# Tuning a minibinder against a STAS/SEC14 domain protein

The starting design is a helical minibinder of 91 residues that rests its first, second and fourth helices against a STAS/SEC14 domain-containing protein from Rhodospirillales.

Target: MLEIQPESRGDFLSVCAIGKLTDRDYRKFGPQLDRLVAEHGRVRALIDMTEFEGWTARAAWMDFILGIRHWNDFERCALIGDRSWERASAAAINALSESNIRFFTANQRREAWIWTHEKEAH

Starting design: SEEEKEEARMELAFQLVGTMAVAAVKGKSKREILNAVAKTIEAFAEAHPDKKKELKKAAKEFKKEVDEAPDDDEKLQKAFEKVFEKLWEIL

This is the structural model for those sequences.
């Protein structure tokens, strides 16, 4: 399930990925993201994956296509996982540390919130 | 064991998330990202010696399907879904 959280407002989008994600989850979420991008240009996202339990094959493809569609549409995107995920994804975490996508652990949820809401002049 | 299988599947899923995210941020094409997915599966295979041969074979077959696919998203989707399901079966 991809649940948009009630703290989502304006250009900020908070999402929880819960359980095994299906193509139905992405068919519901995709248009909502498309609308926010159309309204705000670029969005700031916090995606909590601490309860994520994987994808169906079609859901993984849909996530990939959604990522390509919106590759330049995120001002900041925080991915939150648990410590076991951090160790399993160490190479990806290192590659993402200097980008507009950052990986955080559950212990760093406050840091992820702060980073997604930073309003630095560019 | 069943617990080890679930851990390996989740480890692979998160490595694929990272690969696709990095490639997307760098503006890589769909084909370039799918070739990076194949390389991630090969690296994952090195960490799993009991499944290494099967995982490497799946990655090579996937890369070949991606390289030979025309400009056809449907064929690329089928290739991706096929390798994803096969990896779950191997693990």

Binder helix 1 runs across a largely hydrophobic surface that includes target F52, W55, W85 and L96. Helix 2 meets target F64 and I68, and helix 4 covers the target stretch from W55 to W61. All structures and outcomes here come from computational prediction, not measurement.

1. In helix 4, binder F84 lies against target W55, T56, A57 and A60, while binder E85 touches target A57. What does F84->H + E85->K do? Prediction: The variant scores below the starting design, which remains the current lead. No reliable pose emerges, and either the more polar ring or the reversed charge could be responsible.

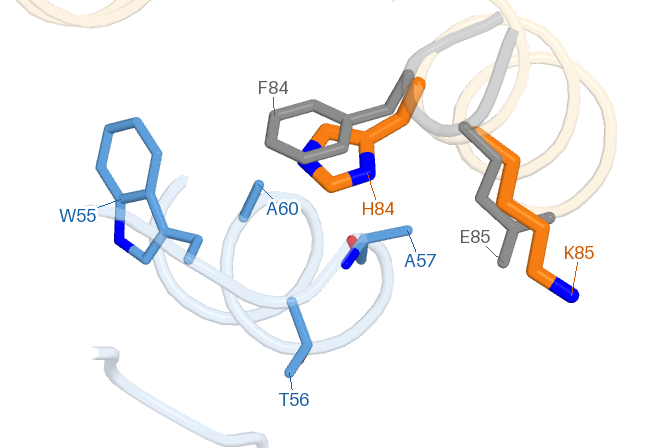
F84->H + E85->K laid onto the earlier pose by target W55, T56, A57 and A60, with old side chains gray, new ones orange and target residues blue. Here and below, any dashes link polar atoms that lie close in one sampled model; the text goes by what most predictions agree on, which may be fewer bonds.

2. Binder M10 in helix 1 contacts target F52 and E53. Binder E81 in helix 4 touches target A57 and forms a salt bridge with target R58. How does M10->F + E81->Q fare? Prediction: It is a far poorer predicted binder and cannot be placed with confidence. Losing the negative charge may hurt, but so may the added ring.

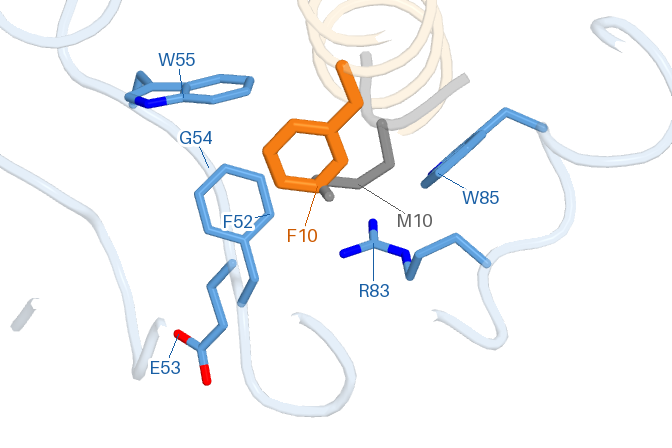
M10->F among target F52, E53, W55 and W85.

3. What if E81->F alone puts an aromatic ring where the binder's glutamate meets target A57 and R58? Prediction: The modelled interaction gets much weaker, leaving no clear pose. Phenylalanine probably cannot replace the attraction between a carboxylate and an arginine.

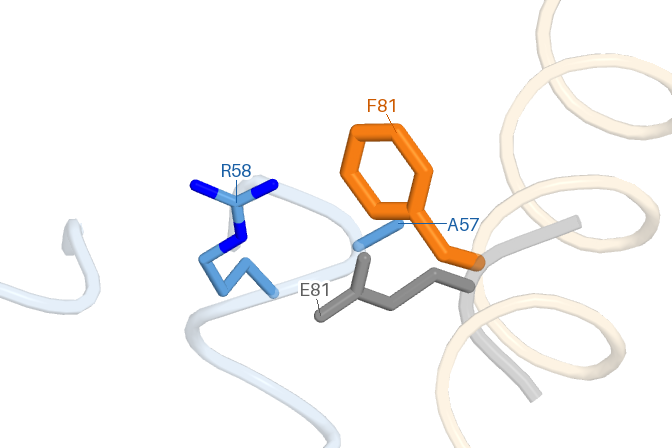
E81->F beside target A57 and R58.

4. E81->R keeps a long, charged binder side chain near target A57 and R58 but reverses its sign. What follows? Prediction: The variant underperforms in silico, and its placement is uncertain. Repulsion between the two arginines is a plausible cause.

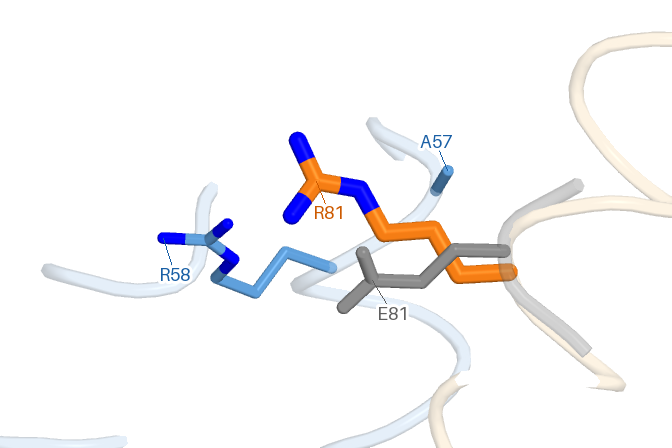
E81->R laid onto the earlier pose by target A57 and R58.

5. In helix 1, binder M10 touches target F52 and E53, and binder V25 touches target I101. How does M10->I + V25->S compare with the starting design? Prediction: It is predicted to bind better and becomes the current lead. Binder I10 keeps target E53, and binder S25 still meets target I101. Binder E11 trades target A88 for a salt bridge with target R87, while binder A13 and Q15 pick up target F52 and A88. Helix 1 may settle more favorably, though neither substitution can be credited alone.

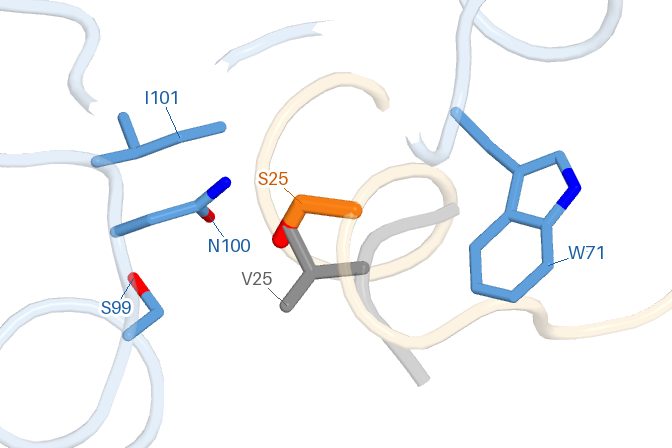
V25->S near target W71, S99, N100 and I101.

6. Also in helix 1, binder L16 rests on target W55 and binder K26 on target A95. What comes of L16->V + K26->Y? Prediction: The pair scores below the current lead. The binder docks differently, with its V16 on target F64 and its Y26 lacking a consistent partner. The old contacts may have helped position the helix.

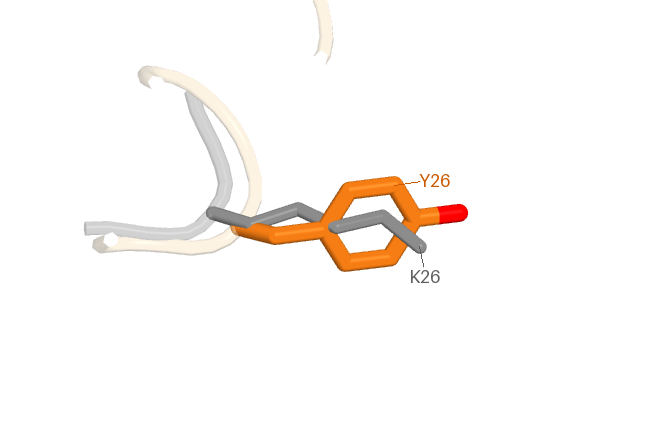
K26->Y with the old binder laid onto the new pose and no target residue close enough to draw.

7. Binder L34 in helix 2 leans on target F64. How does an aromatic partner, through L34->F, suit that spot? Prediction: The variant is predicted to bind much worse. It takes another pose, with binder F34 against target W71 and L96, perhaps because the ring does not fit where leucine sat.

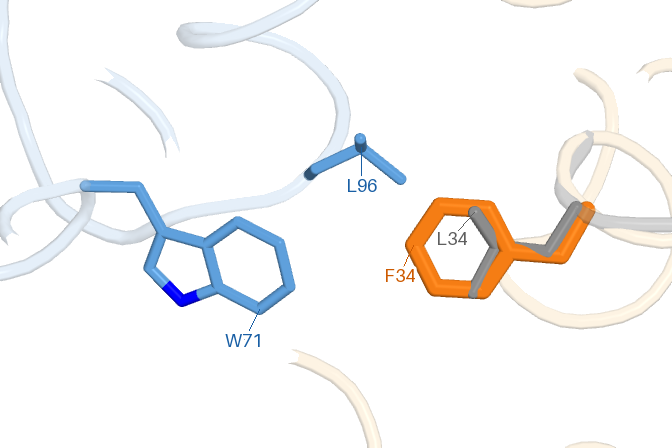
L34->F by target W71 and L96, with the old binder laid onto the new pose.

8. In the current lead, binder E81 still touches target A57 and pairs with target R58. What does E81->F do in this background? Prediction: It again underperforms badly in silico, with no dependable pose. The changes in helix 1 apparently do not compensate for losing the glutamate.

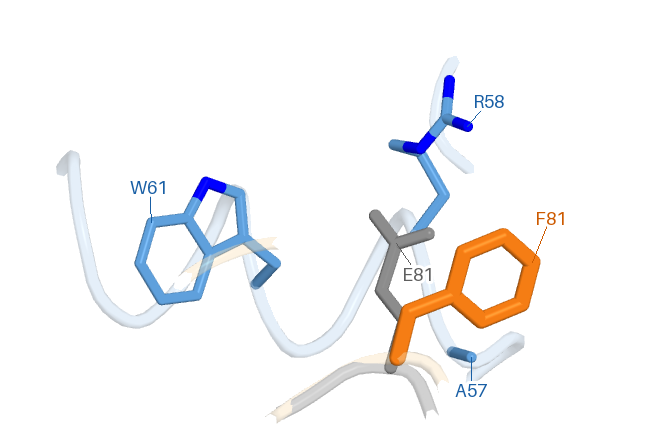
E81->F laid onto the earlier pose by target A57, R58 and W61.

9. Binder F84 sits against target W55, T56, A57 and A60. What happens when F84->Y adds a hydroxyl? Prediction: The modelled interaction gets stronger, and the substitution joins the current lead. Binder Y84 hydrogen-bonds to the backbone of target W55 while staying against target W55, T56 and A57. Binder F14 and A24 also gain target G81 and I68. The likely benefit is a polar anchor added to largely preserved ring packing.

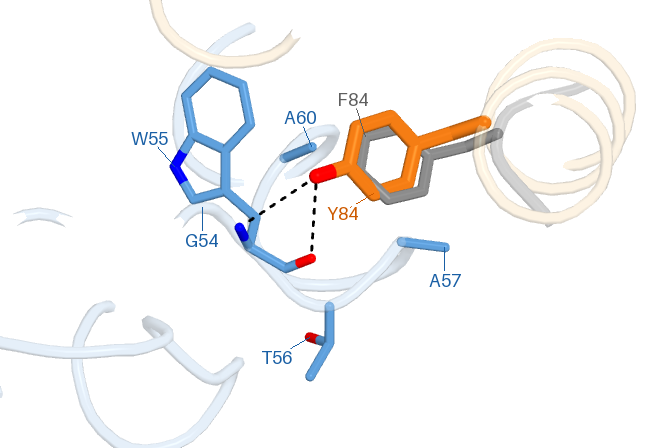
F84->Y against target G54, W55, T56, A57 and A60.

10. Binder V22 in helix 1 now contacts target F103. What is the effect of V22->K? Prediction: This is a poorer predicted binder. The pose changes, and the lysine only grazes target A95. A charged side chain probably suits this nonpolar patch less well than valine.

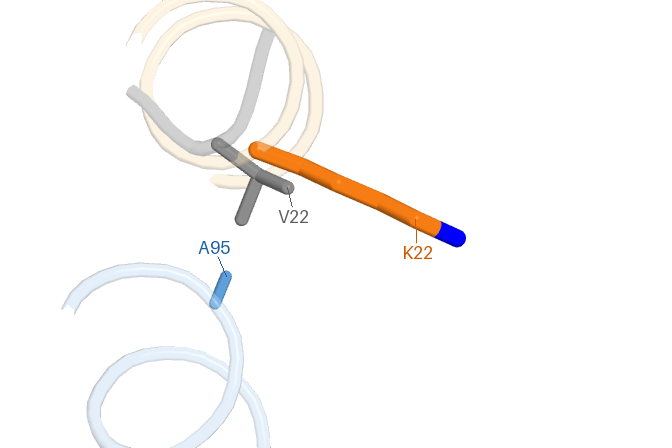
V22->K near target A95, with the old binder laid onto the new pose.

11. Binder E6 in helix 1 lies close to target E53, which is also negative. What does reversing the charge with E6->R bring? Prediction: The variant scores about level with the current lead and is not kept. Binder R6 forms a salt bridge with target E53, binder L76 gains target W61, and binder A24 loses target I68. These changes may offset each other, or the bridge may be worth little.

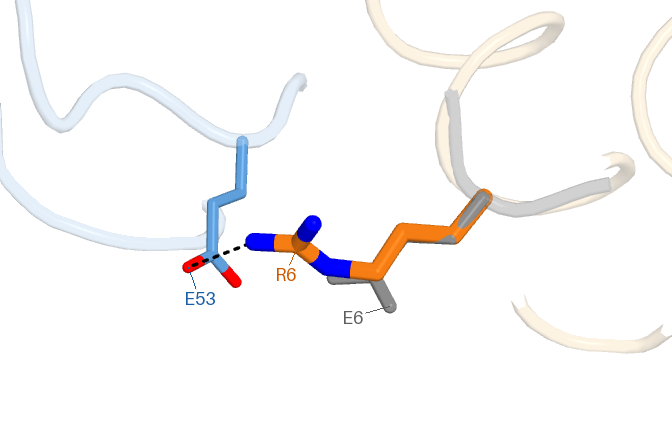
E6->R beside target E53.

12. In the current lead, binder E81 touches target A57 and R58, though without a salt bridge. How does E81->K fare? Prediction: It scores far below the current lead and has no well-defined pose. Even without a bridge to break, a positive charge near target R58 is probably unfavorable.

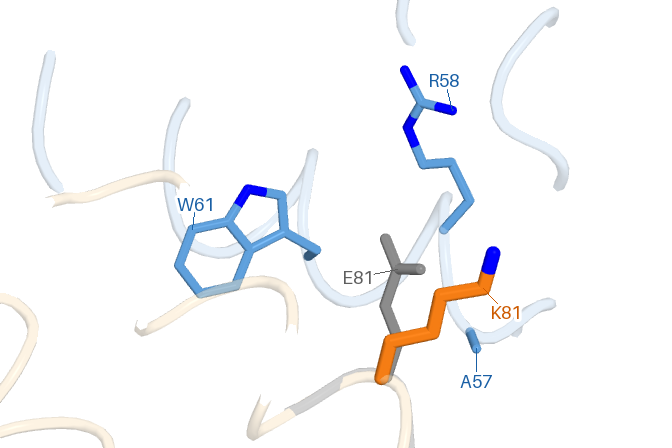
E81->K laid onto the earlier pose by target A57, R58 and W61.

13. Binder A21 in helix 1 only brushes target I101. What does the longer, charged side chain of A21->K do? Prediction: The variant outperforms the current lead in silico and replaces it. The pose shifts, and binder K21 lies along target F64 and W71 and forms a salt bridge with target D63. Binder I10 gains target F52, G54 and W85, while binder A13 and F14 lose target F52. Lysine seems to fit twice over, offering its hydrocarbon stem to the rings and its charged tip to the aspartate.

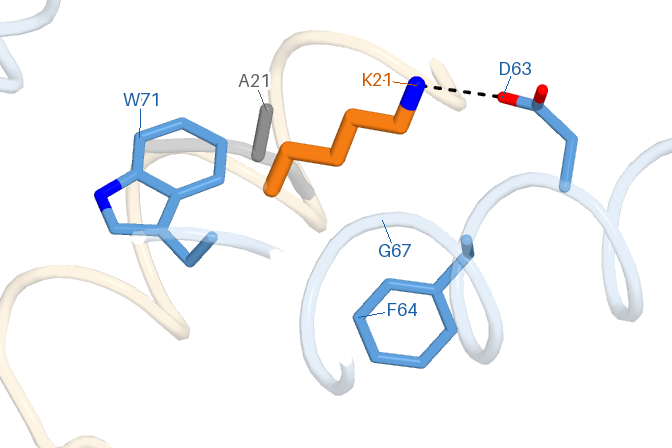
A21->K among target D63, F64, G67 and W71, with the old binder laid onto the new pose.

14. Binder E81 now bridges to target R58 again, besides touching target A57. What about a branched, nonpolar residue, E81->I? Prediction: It is predicted to bind worse. Isoleucine keeps only target A57, the pose shifts, and binder I10 loses its newly gained contacts. Nonpolar packing apparently cannot stand in for the charge pair.

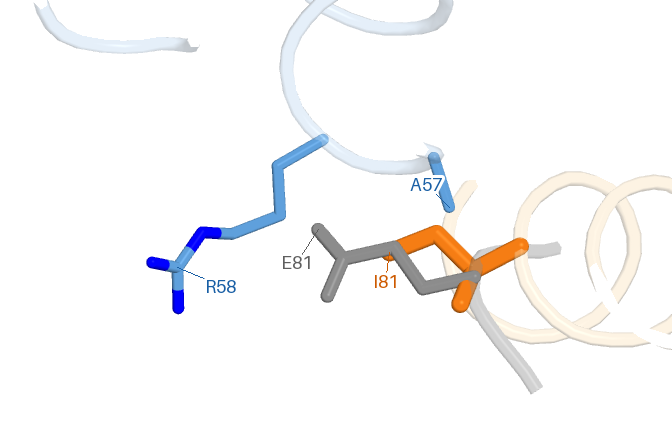
E81->I beside target A57 and R58.

15. Binder Q77 in helix 4 hydrogen-bonds to target W61, a turn away from binder E81 on target A57 and R58. How does Q77->W + E81->Y turn out? Prediction: The modelled interaction gets far weaker. Binder W77 spreads over target A57, R58 and W61, and binder Y81 touches only target A57. The hydrogen bond and salt bridge both vanish, and either loss could contribute.

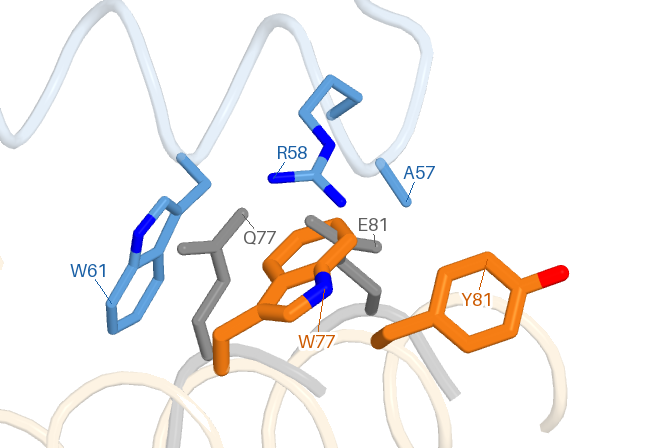
Q77->W + E81->Y against target A57, R58 and W61.

16. Binder K21 engages target D63, F64 and W71, and binder S25 also touches target W71. What results from K21->Y + S25->V? Prediction: The variant is a much poorer predicted binder. In a shifted pose, both new residues meet target L96, and the tyrosine also reaches target I101. Losing the bridge to target D63 is a likely factor, although the two effects cannot be separated.

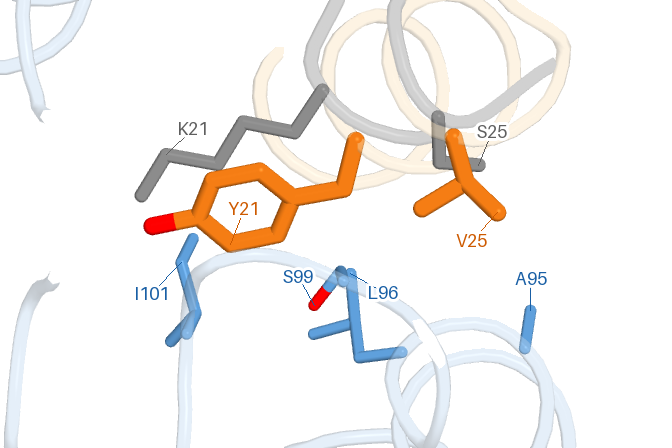
K21->Y + S25->V near target A95, L96, S99 and I101, with the old binder laid onto the new pose.

The best design is variant 13, which carries M10->I + A21->K + V25->S + F84->Y and is predicted to bind far better than the start.

Final design: SEEEKEEARIELAFQLVGTMKVAASKGKSKREILNAVAKTIEAFAEAHPDKKKELKKAAKEFKKEVDEAPDDDEKLQKAFEKVYEKLWEIL

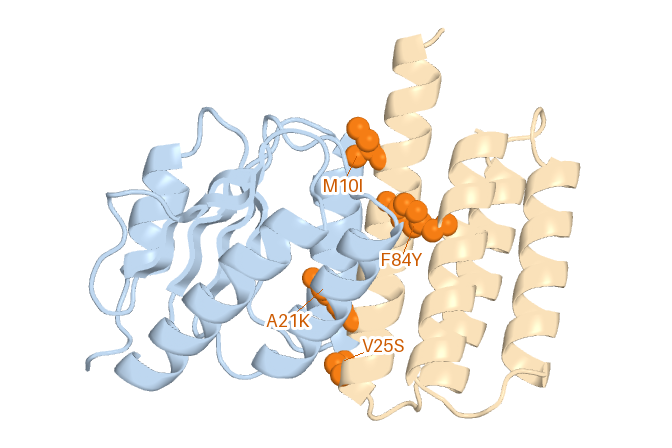
The final complex, with the target pale blue, the binder pale orange and side chains that differ from the start as orange spheres.

Against this target, the predictions favor hydrophobic packing held in place by polar anchors. In helix 1, binder I10, F14, V17 and M20 cover target F52, W55, W61, F64 and W85, and binder V22 meets target I93 and L96. Binder position 21 favors a long, positive side chain that reaches target D63. In helix 4, binder Q77 and F80 hold target W61, a tyrosine at binder position 84 bonds to the backbone of target W55, and glutamate at binder position 81, facing target R58, scores above every replacement tried.

The predictions argue against positive or hydrophobic residues at binder position 81, lysine at 22 and phenylalanine at 34. They also suggest that a new salt bridge is not enough by itself: the one to target E53 brings no clear gain, whereas the one to target D63 comes with packing against aromatic rings and a stronger modelled interaction.